Engineer: The target is bacterial molybdenum cofactor biosynthesis protein MoaE: MTYVELLDTPLEPESLRRRCESPLKGGVVVFCGEVRSVTGDETTEFLEYEAYVEMAVKQMEKIAEEAASRWDAHVAVSHRTGRLIPGEVAVVCVAACAHRAEAFECCRFLIDRVKADVPIWKK

The starting binder is this nanobody: EVQLVESGGGLVQPGGSLTLSCAASGFTVSSYLMAWYRQAPGKKRELVAFITRVGDIDYMDSVKGRFTISRDNAKNSVYLQMNSLRAEDTAVYYCAAQEDIYSEPSWGQGTLVTVSS

Folding the sequences together gives this model.
């Protein structure tokens, strides 16, 4: 089971976690990437993410499918587009696996690949 | 220091071909998502093509089958082969490099492509 979405509205981490639930998956890890008010020496008032939706979703689907296969996992990935302010959630990654070790590894893979290999650009 | 230098732009007739080059320094092109963007006068900048670290490639719909992105790790360079050029392909083309979505992308200065009779 994989689920991906690219939204210009607030992300809902609990909804994504529930999509991944299974009686066979006892280890669930949720990662939320949230906008910080300070990055280095600078104060952030807002961030804006731009994406070409079809290209970005295809990459997210490939990443999610690879993760689900490698770790026998239920996975969900959600990313925000448009304007965000500090405290808002920019990305959610969920990995549900049989045990906690696989869930942590899988979720780490999800966020690392999304950060590096999806054409979503900060303006 | 990260630097991207585009070259290969010029004037070409409709139906013609050009190869754009992007020479990178300060990083390894295979460790970044590399992309070509273009911007025509009075229009928003648009993503033309990209190649990921693992070699996944995609294109905007209007250039599929006509343009090819490629990467040469030995020369630390990325290319855009443009065939069957049309007037609507006229734009300044920019090479871009993205380490991750939390960092600002690096941009070249651009190379002008003009498709005109």

Where do they meet?

Analyst: All structures and outcomes here are computed predictions, not measurements. Numbered sequentially along each chain, the site includes the target's helix from Met55 to Lys62, its helix and loop from Arg113 to Lys123, and its Tyr49, Tyr52 and His79. The binder uses all three CDR loops and part of its framework.

Engineer: In CDR2, threonine 52 goes to serine and arginine 53 to threonine. Thr52 touches target Asp117, while Arg53 salt-bridges that aspartate and lies by target Ala116 and Arg113. Is the result a stronger or weaker binder?

Analyst: Stronger, by prediction, so it becomes the baseline. Ser52 still touches target Asp117, and Thr53 hydrogen-bonds to it through both backbone and side chain. Binder Asp56 gains a salt bridge to target Arg113, although some contacts with target Trp121 disappear. Removing a positive charge near Arg113 may help, but neither mutation is isolated.

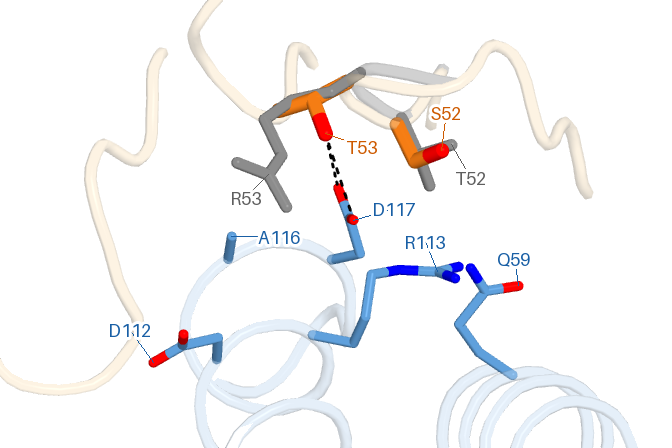
Arginine 53 to threonine and threonine 52 to serine, with old side chains gray, new ones orange, and target residues including Arg113 and Asp117 blue. The close-ups each come from a single predicted structure, whose polar contacts are dashed; the text counts only contacts that most of the models share.

Engineer: Binder Asp56 hydrogen-bonds to target Gln59 and pairs with target Lys62 and Arg113. Does aspartate 56 to glutamine leave the target bound more firmly?

Analyst: No, far less firmly in the prediction, with no reliable placement of the binder. Glutamine is longer and neutral, so losing the salt bridges is a likely cause.

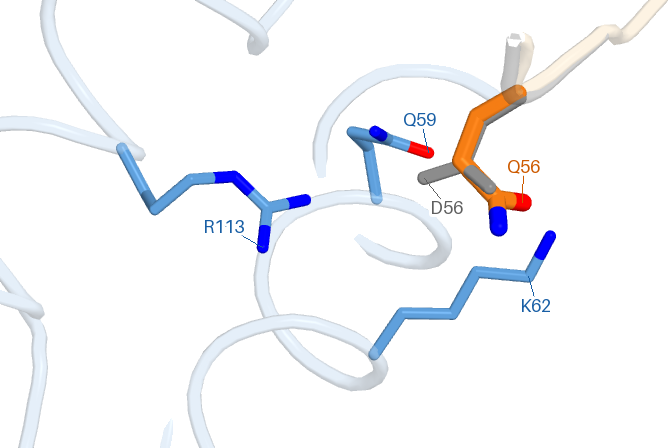
Aspartate 56 to glutamine, overlaid on the baseline pose beside target Gln59, Lys62 and Arg113.

Engineer: In CDR3, Gln98 hydrogen-bonds to the backbone of target Val118 and Ile120 and rests against target Trp121. Would glutamine 98 to phenylalanine be an upgrade?

Analyst: No, a large predicted downgrade, and the docking becomes uncertain. Phenylalanine cannot make those hydrogen bonds, and its rigid ring may fit poorly against the target's loop.

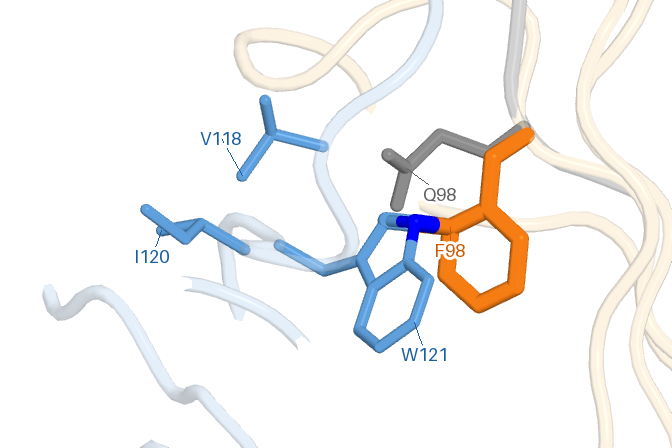
Glutamine 98 to phenylalanine, with target Val118, Ile120 and Trp121.

Engineer: Take leucine 33 to isoleucine, tyrosine 59 to alanine and glutamate 99 to serine. Leu33 in CDR1 contacts target Asp117, Val118 and Pro119; the other two only graze target Met55 and Ala116, respectively. Does this variant bind more tightly or more loosely?

Analyst: More loosely, as modelled. Ile33 touches target Ala116 instead, Ala59 stays marginal, and Ser99 has no consistent partner. Some contacts with target Trp121 return, but binder Thr53 loses part of its hold on target Asp117. That may be the cost, though no single mutation can be blamed.

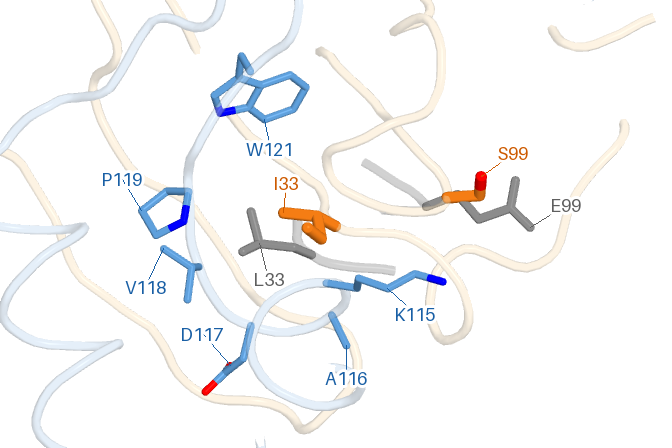
Leucine 33 to isoleucine and glutamate 99 to serine, near target Ala116, Asp117 and Trp121.

Engineer: Binder Phe50 lies against target Met55, Gln59 and Pro119. Binder Ile101 contacts target His79, Lys115 and Ile120, with a backbone hydrogen bond to the lysine. Does binding get worse or better with phenylalanine 50 to tyrosine plus isoleucine 101 to leucine?

Analyst: Much worse, by prediction, and no dependable complex emerges. An added hydroxyl or a shifted branch could each disturb close packing, but their effects cannot be separated.

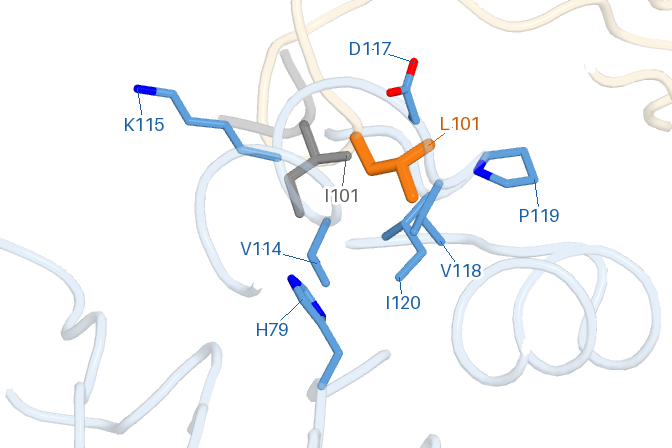
Isoleucine 101 to leucine, overlaid on the baseline pose near target His79, Lys115 and Ile120.

Engineer: Binder Leu33, Gln98 and Ile101 all meet the target between Lys115 and Trp121. Is the interaction likely to be reinforced by leucine 33 to tyrosine, glutamine 98 to tryptophan and isoleucine 101 to tryptophan?

Analyst: No, it is expected to be severely undermined, with no trustworthy arrangement to inspect. Three large rings plausibly crowd this stretch.

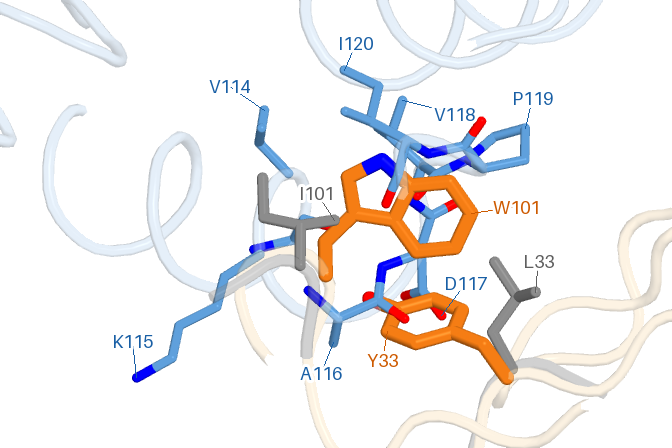
Isoleucine 101 to tryptophan and leucine 33 to tyrosine, overlaid on the baseline pose along target Arg113 to Ile120.

Engineer: Consider threonine 53 to histidine, aspartate 100 to glutamine and tyrosine 102 to threonine. Thr53 bonds to target Asp117, Asp100 salt-bridges target Lys115, and Tyr102 touches target Tyr49 and Lys115. A stronger or weaker binder?

Analyst: Far weaker in the prediction, and its position is unresolved. Disrupting the polar contacts with target Asp117 and Lys115 could explain it, but each mutation's share is unknown.

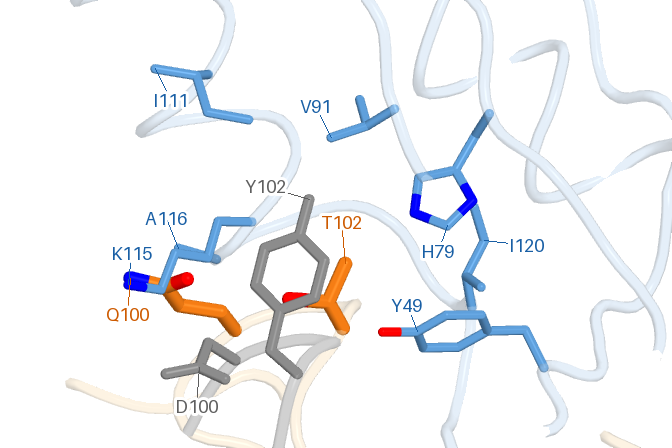
Tyrosine 102 to threonine and aspartate 100 to glutamine, overlaid on the baseline pose near target Tyr49 and Lys115.

Engineer: Besides that packing, binder Tyr102 makes a backbone hydrogen bond to target Lys122. Does tyrosine 102 to valine alone leave the target held more firmly?

Analyst: No, less firmly, as computed. The backbone bond survives, but this position's packing on target Tyr49 and Lys115 goes, as does the bridge from binder Asp56 to target Arg113. The likely trouble is losing contacts with nothing gained in exchange.

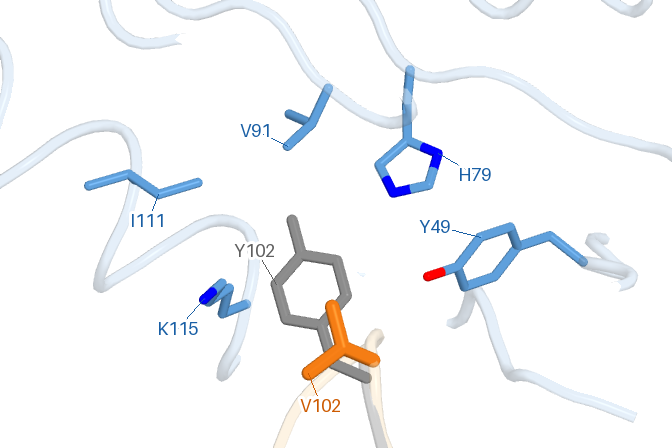
Tyrosine 102 to valine, with target Tyr49, His79 and Lys115.

Engineer: Suppose the mutation is aspartate 100 to alanine, where CDR3 packs and pairs with target Lys115. Is that an upgrade?

Analyst: No, a steep predicted downgrade, without a convincing bound structure. Alanine may be too small and nonpolar to partner that lysine.

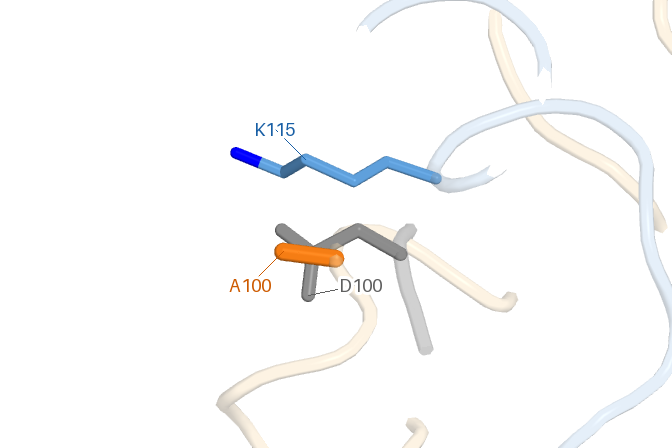
Aspartate 100 to alanine, beside target Lys115.

Engineer: Back at binder Gln98, with its bonds to the target's loop backbone, does glutamine 98 to tyrosine bind more tightly or more loosely?

Analyst: Far more loosely, the prediction says, and the contacts cannot be read with confidence. A hydroxyl does not rescue the ring, suggesting that polar groups here also need suitable geometry.

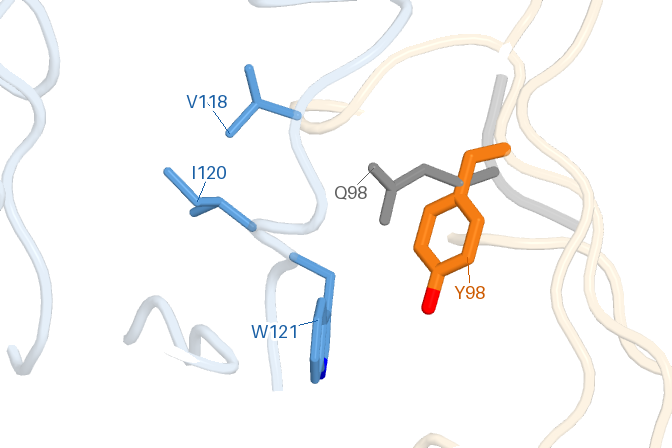
Glutamine 98 to tyrosine, with target Val118, Ile120 and Trp121.

Engineer: Binder Asp56 engages target Gln59, Lys62 and Arg113, while binder Tyr59 just brushes target Met55. Is binding worse or better with aspartate 56 to leucine and tyrosine 59 to valine?

Analyst: Much worse, as modelled, with no settled binding mode. Leucine offers that positive patch neither charge nor hydrogen bonds, which fits the glutamine result there, though the valine may contribute.

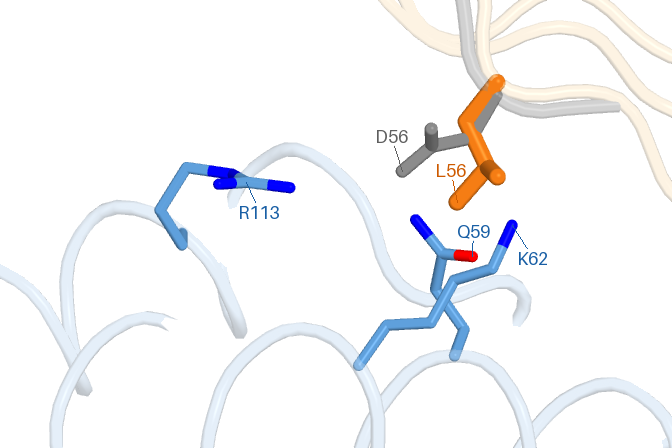
Aspartate 56 to leucine, overlaid on the baseline pose beside target Gln59, Lys62 and Arg113.

Engineer: Now tyrosine 59 to phenylalanine, tyrosine 102 to threonine and glutamate 104 to arginine. Tyr59 skims target Met55, Tyr102 rests on target Tyr49 and Lys115, and Glu104 hardly reaches target Lys122. Is the interaction likely to be reinforced?

Analyst: Yes, reinforced in the prediction, and all three join the baseline. Phe59 remains peripheral, Thr102 keeps the backbone bond to target Lys122, and Arg104 lies against that lysine. Binder Ile101 now reaches target Tyr49, while binder Gln98 loses its bond to target Val118. The new packing may compensate for the missing ring, but credit belongs to the combination.

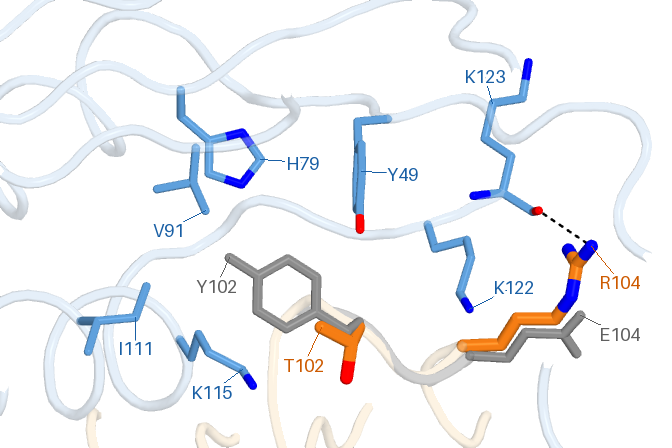
Tyrosine 102 to threonine and glutamate 104 to arginine, near target Tyr49, Lys122 and Lys123.

Engineer: Binder Gln98 is left bonding to the backbone of target Ile120 and touching target Trp121. Does glutamine 98 to arginine hold the target more firmly?

Analyst: Yes, more firmly, by prediction, and it is carried forward. Arg98 hydrogen-bonds to the backbone of target Lys115, Ala116, Val118 and Ile120 and still touches Trp121, although binder Leu33 loses target Val118 and Pro119. A flexible chain tipped with several donors probably suits the carbonyls exposed where the target's helix ends.

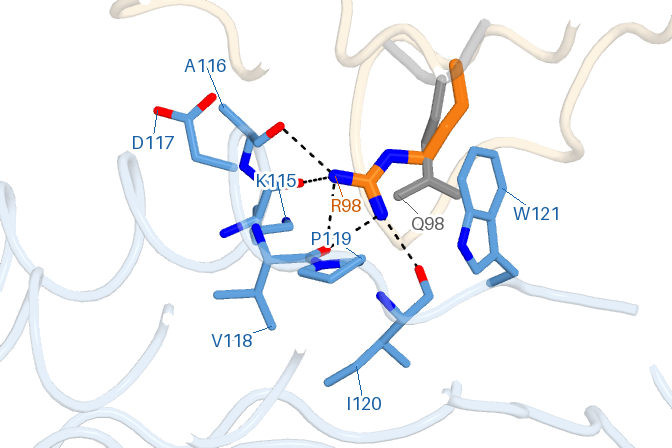
Glutamine 98 to arginine, along target Lys115 to Trp121.

Engineer: Binder Asp56 now engages target Gln59 and Arg113, and binder Asp58 touches target Met55 and salt-bridges target Lys58. Do aspartate 56 to glutamine and aspartate 58 to tryptophan give a stronger or weaker binder?

Analyst: Far weaker, as computed, with no credible docking. Removing two acids facing basic residues probably hurts. Since the glutamine alone was damaging earlier, this says little about the tryptophan.

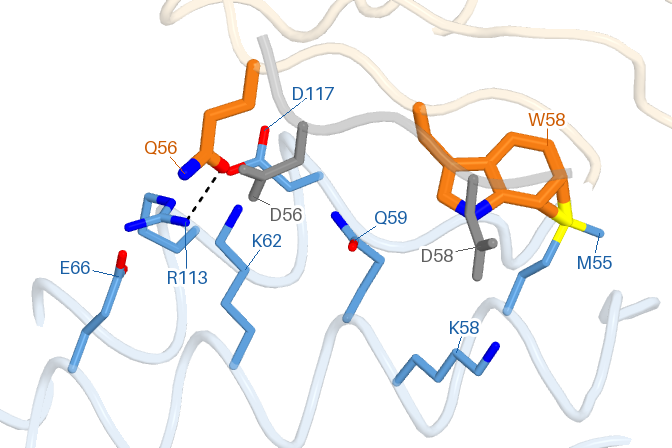
Aspartate 56 to glutamine and aspartate 58 to tryptophan, near target Met55, Lys58, Gln59 and Arg113.

Engineer: In this baseline, binder Asp100 leans on target Lys115 without a salt bridge. Would aspartate 100 to asparagine be an upgrade?

Analyst: No, more of a wash in the prediction, so aspartate stays. Asparagine keeps the same contact. Set beside alanine, this suggests that size and polarity matter more than charge, although the baselines differ.

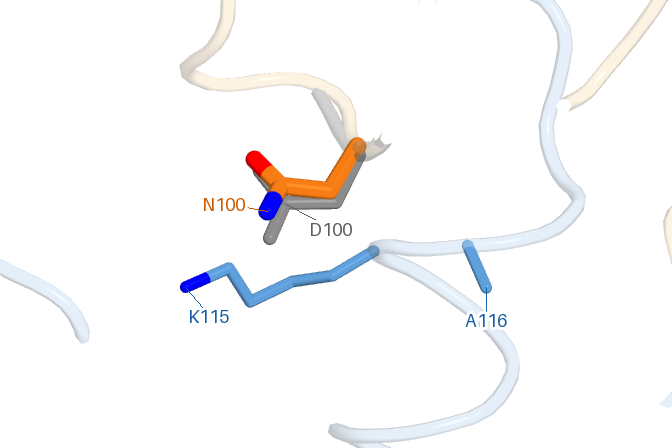
Aspartate 100 to asparagine, with target Lys115 and Ala116.

Engineer: Take isoleucine 57 to phenylalanine, glutamate 99 to histidine and isoleucine 101 to arginine. The first two only graze target Lys62 and Ala116, respectively, while Ile101 nestles among target Tyr49, His79, Val114, Lys115 and Ile120. Tighter or looser?

Analyst: Much looser, as modelled. Phe57 and His99 stay marginal. Arg101 keeps the backbone bond, hydrogen-bonds to target Tyr49 and His79 and reaches target Val91, but loses target Val114 and Ile120. Binder Ala96 also leaves target Trp121. Burying a charge in this largely nonpolar pocket may cost more than the new bonds return, though the arginine is not isolated.

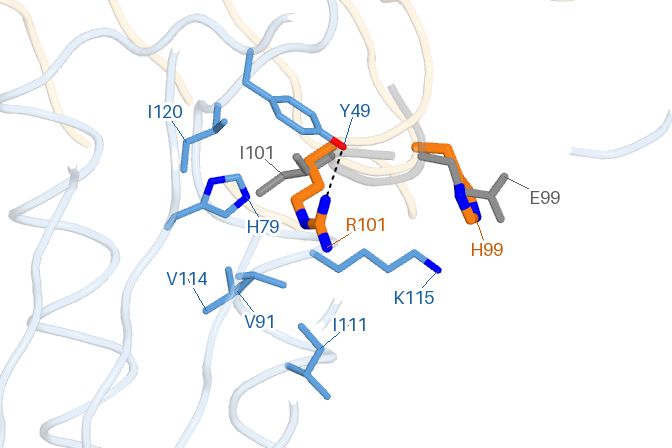
Isoleucine 101 to arginine and glutamate 99 to histidine, with target Tyr49, His79, Val114 and Ile120.

Engineer: Which design comes out best overall?

Analyst: The one carrying Ser52, Thr53, Phe59, Arg98, Thr102 and Arg104. It is predicted to bind far better than the start, with a confidently modelled interface. Its sequence is: EVQLVESGGGLVQPGGSLTLSCAASGFTVSSYLMAWYRQAPGKKRELVAFISTVGDIDFMDSVKGRFTISRDNAKNSVYLQMNSLRAEDTAVYYCAAREDITSRPSWGQGTLVTVSS

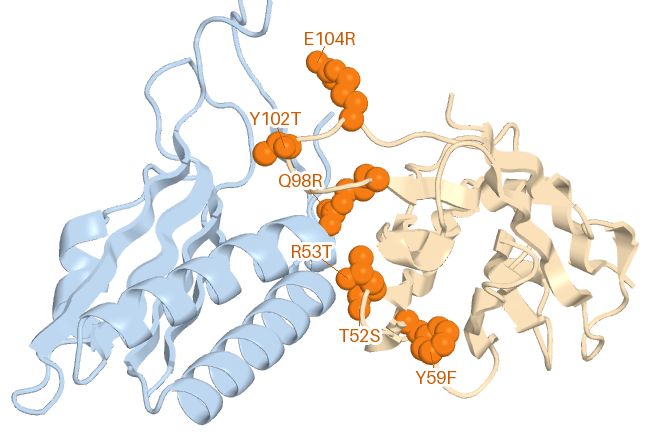
The final complex, with the target pale blue, the binder pale orange, and side chains that differ from the start as orange spheres.

Engineer: What does this target want from a binder?

Analyst: In CDR3, the predictions favor arginine at 98 to bond with the target's backbone, isoleucine at 101 for the pocket by target His79, and aspartate or asparagine at 100 against target Lys115. Threonine serves at 102 alongside binder Phe59 and Arg104, with that arginine bonding to the backbone of target Lys123 in the final design.

In CDR2, they favor small hydroxyl side chains at 52 and 53 beside target Asp117, and aspartate at 56 facing target Gln59 and Arg113. The best design also keeps binder Asp58 paired with target Lys58, binder Phe50 against target Met55 and Pro119, and binder Tyr37 and Pro105 around target Trp121.

They disfavor aromatic rings at binder position 98, a neutral residue at 56, and alanine at 100 or valine at 102 on their own. Replacing Ile101 also looks risky, though that evidence comes only from combined mutations.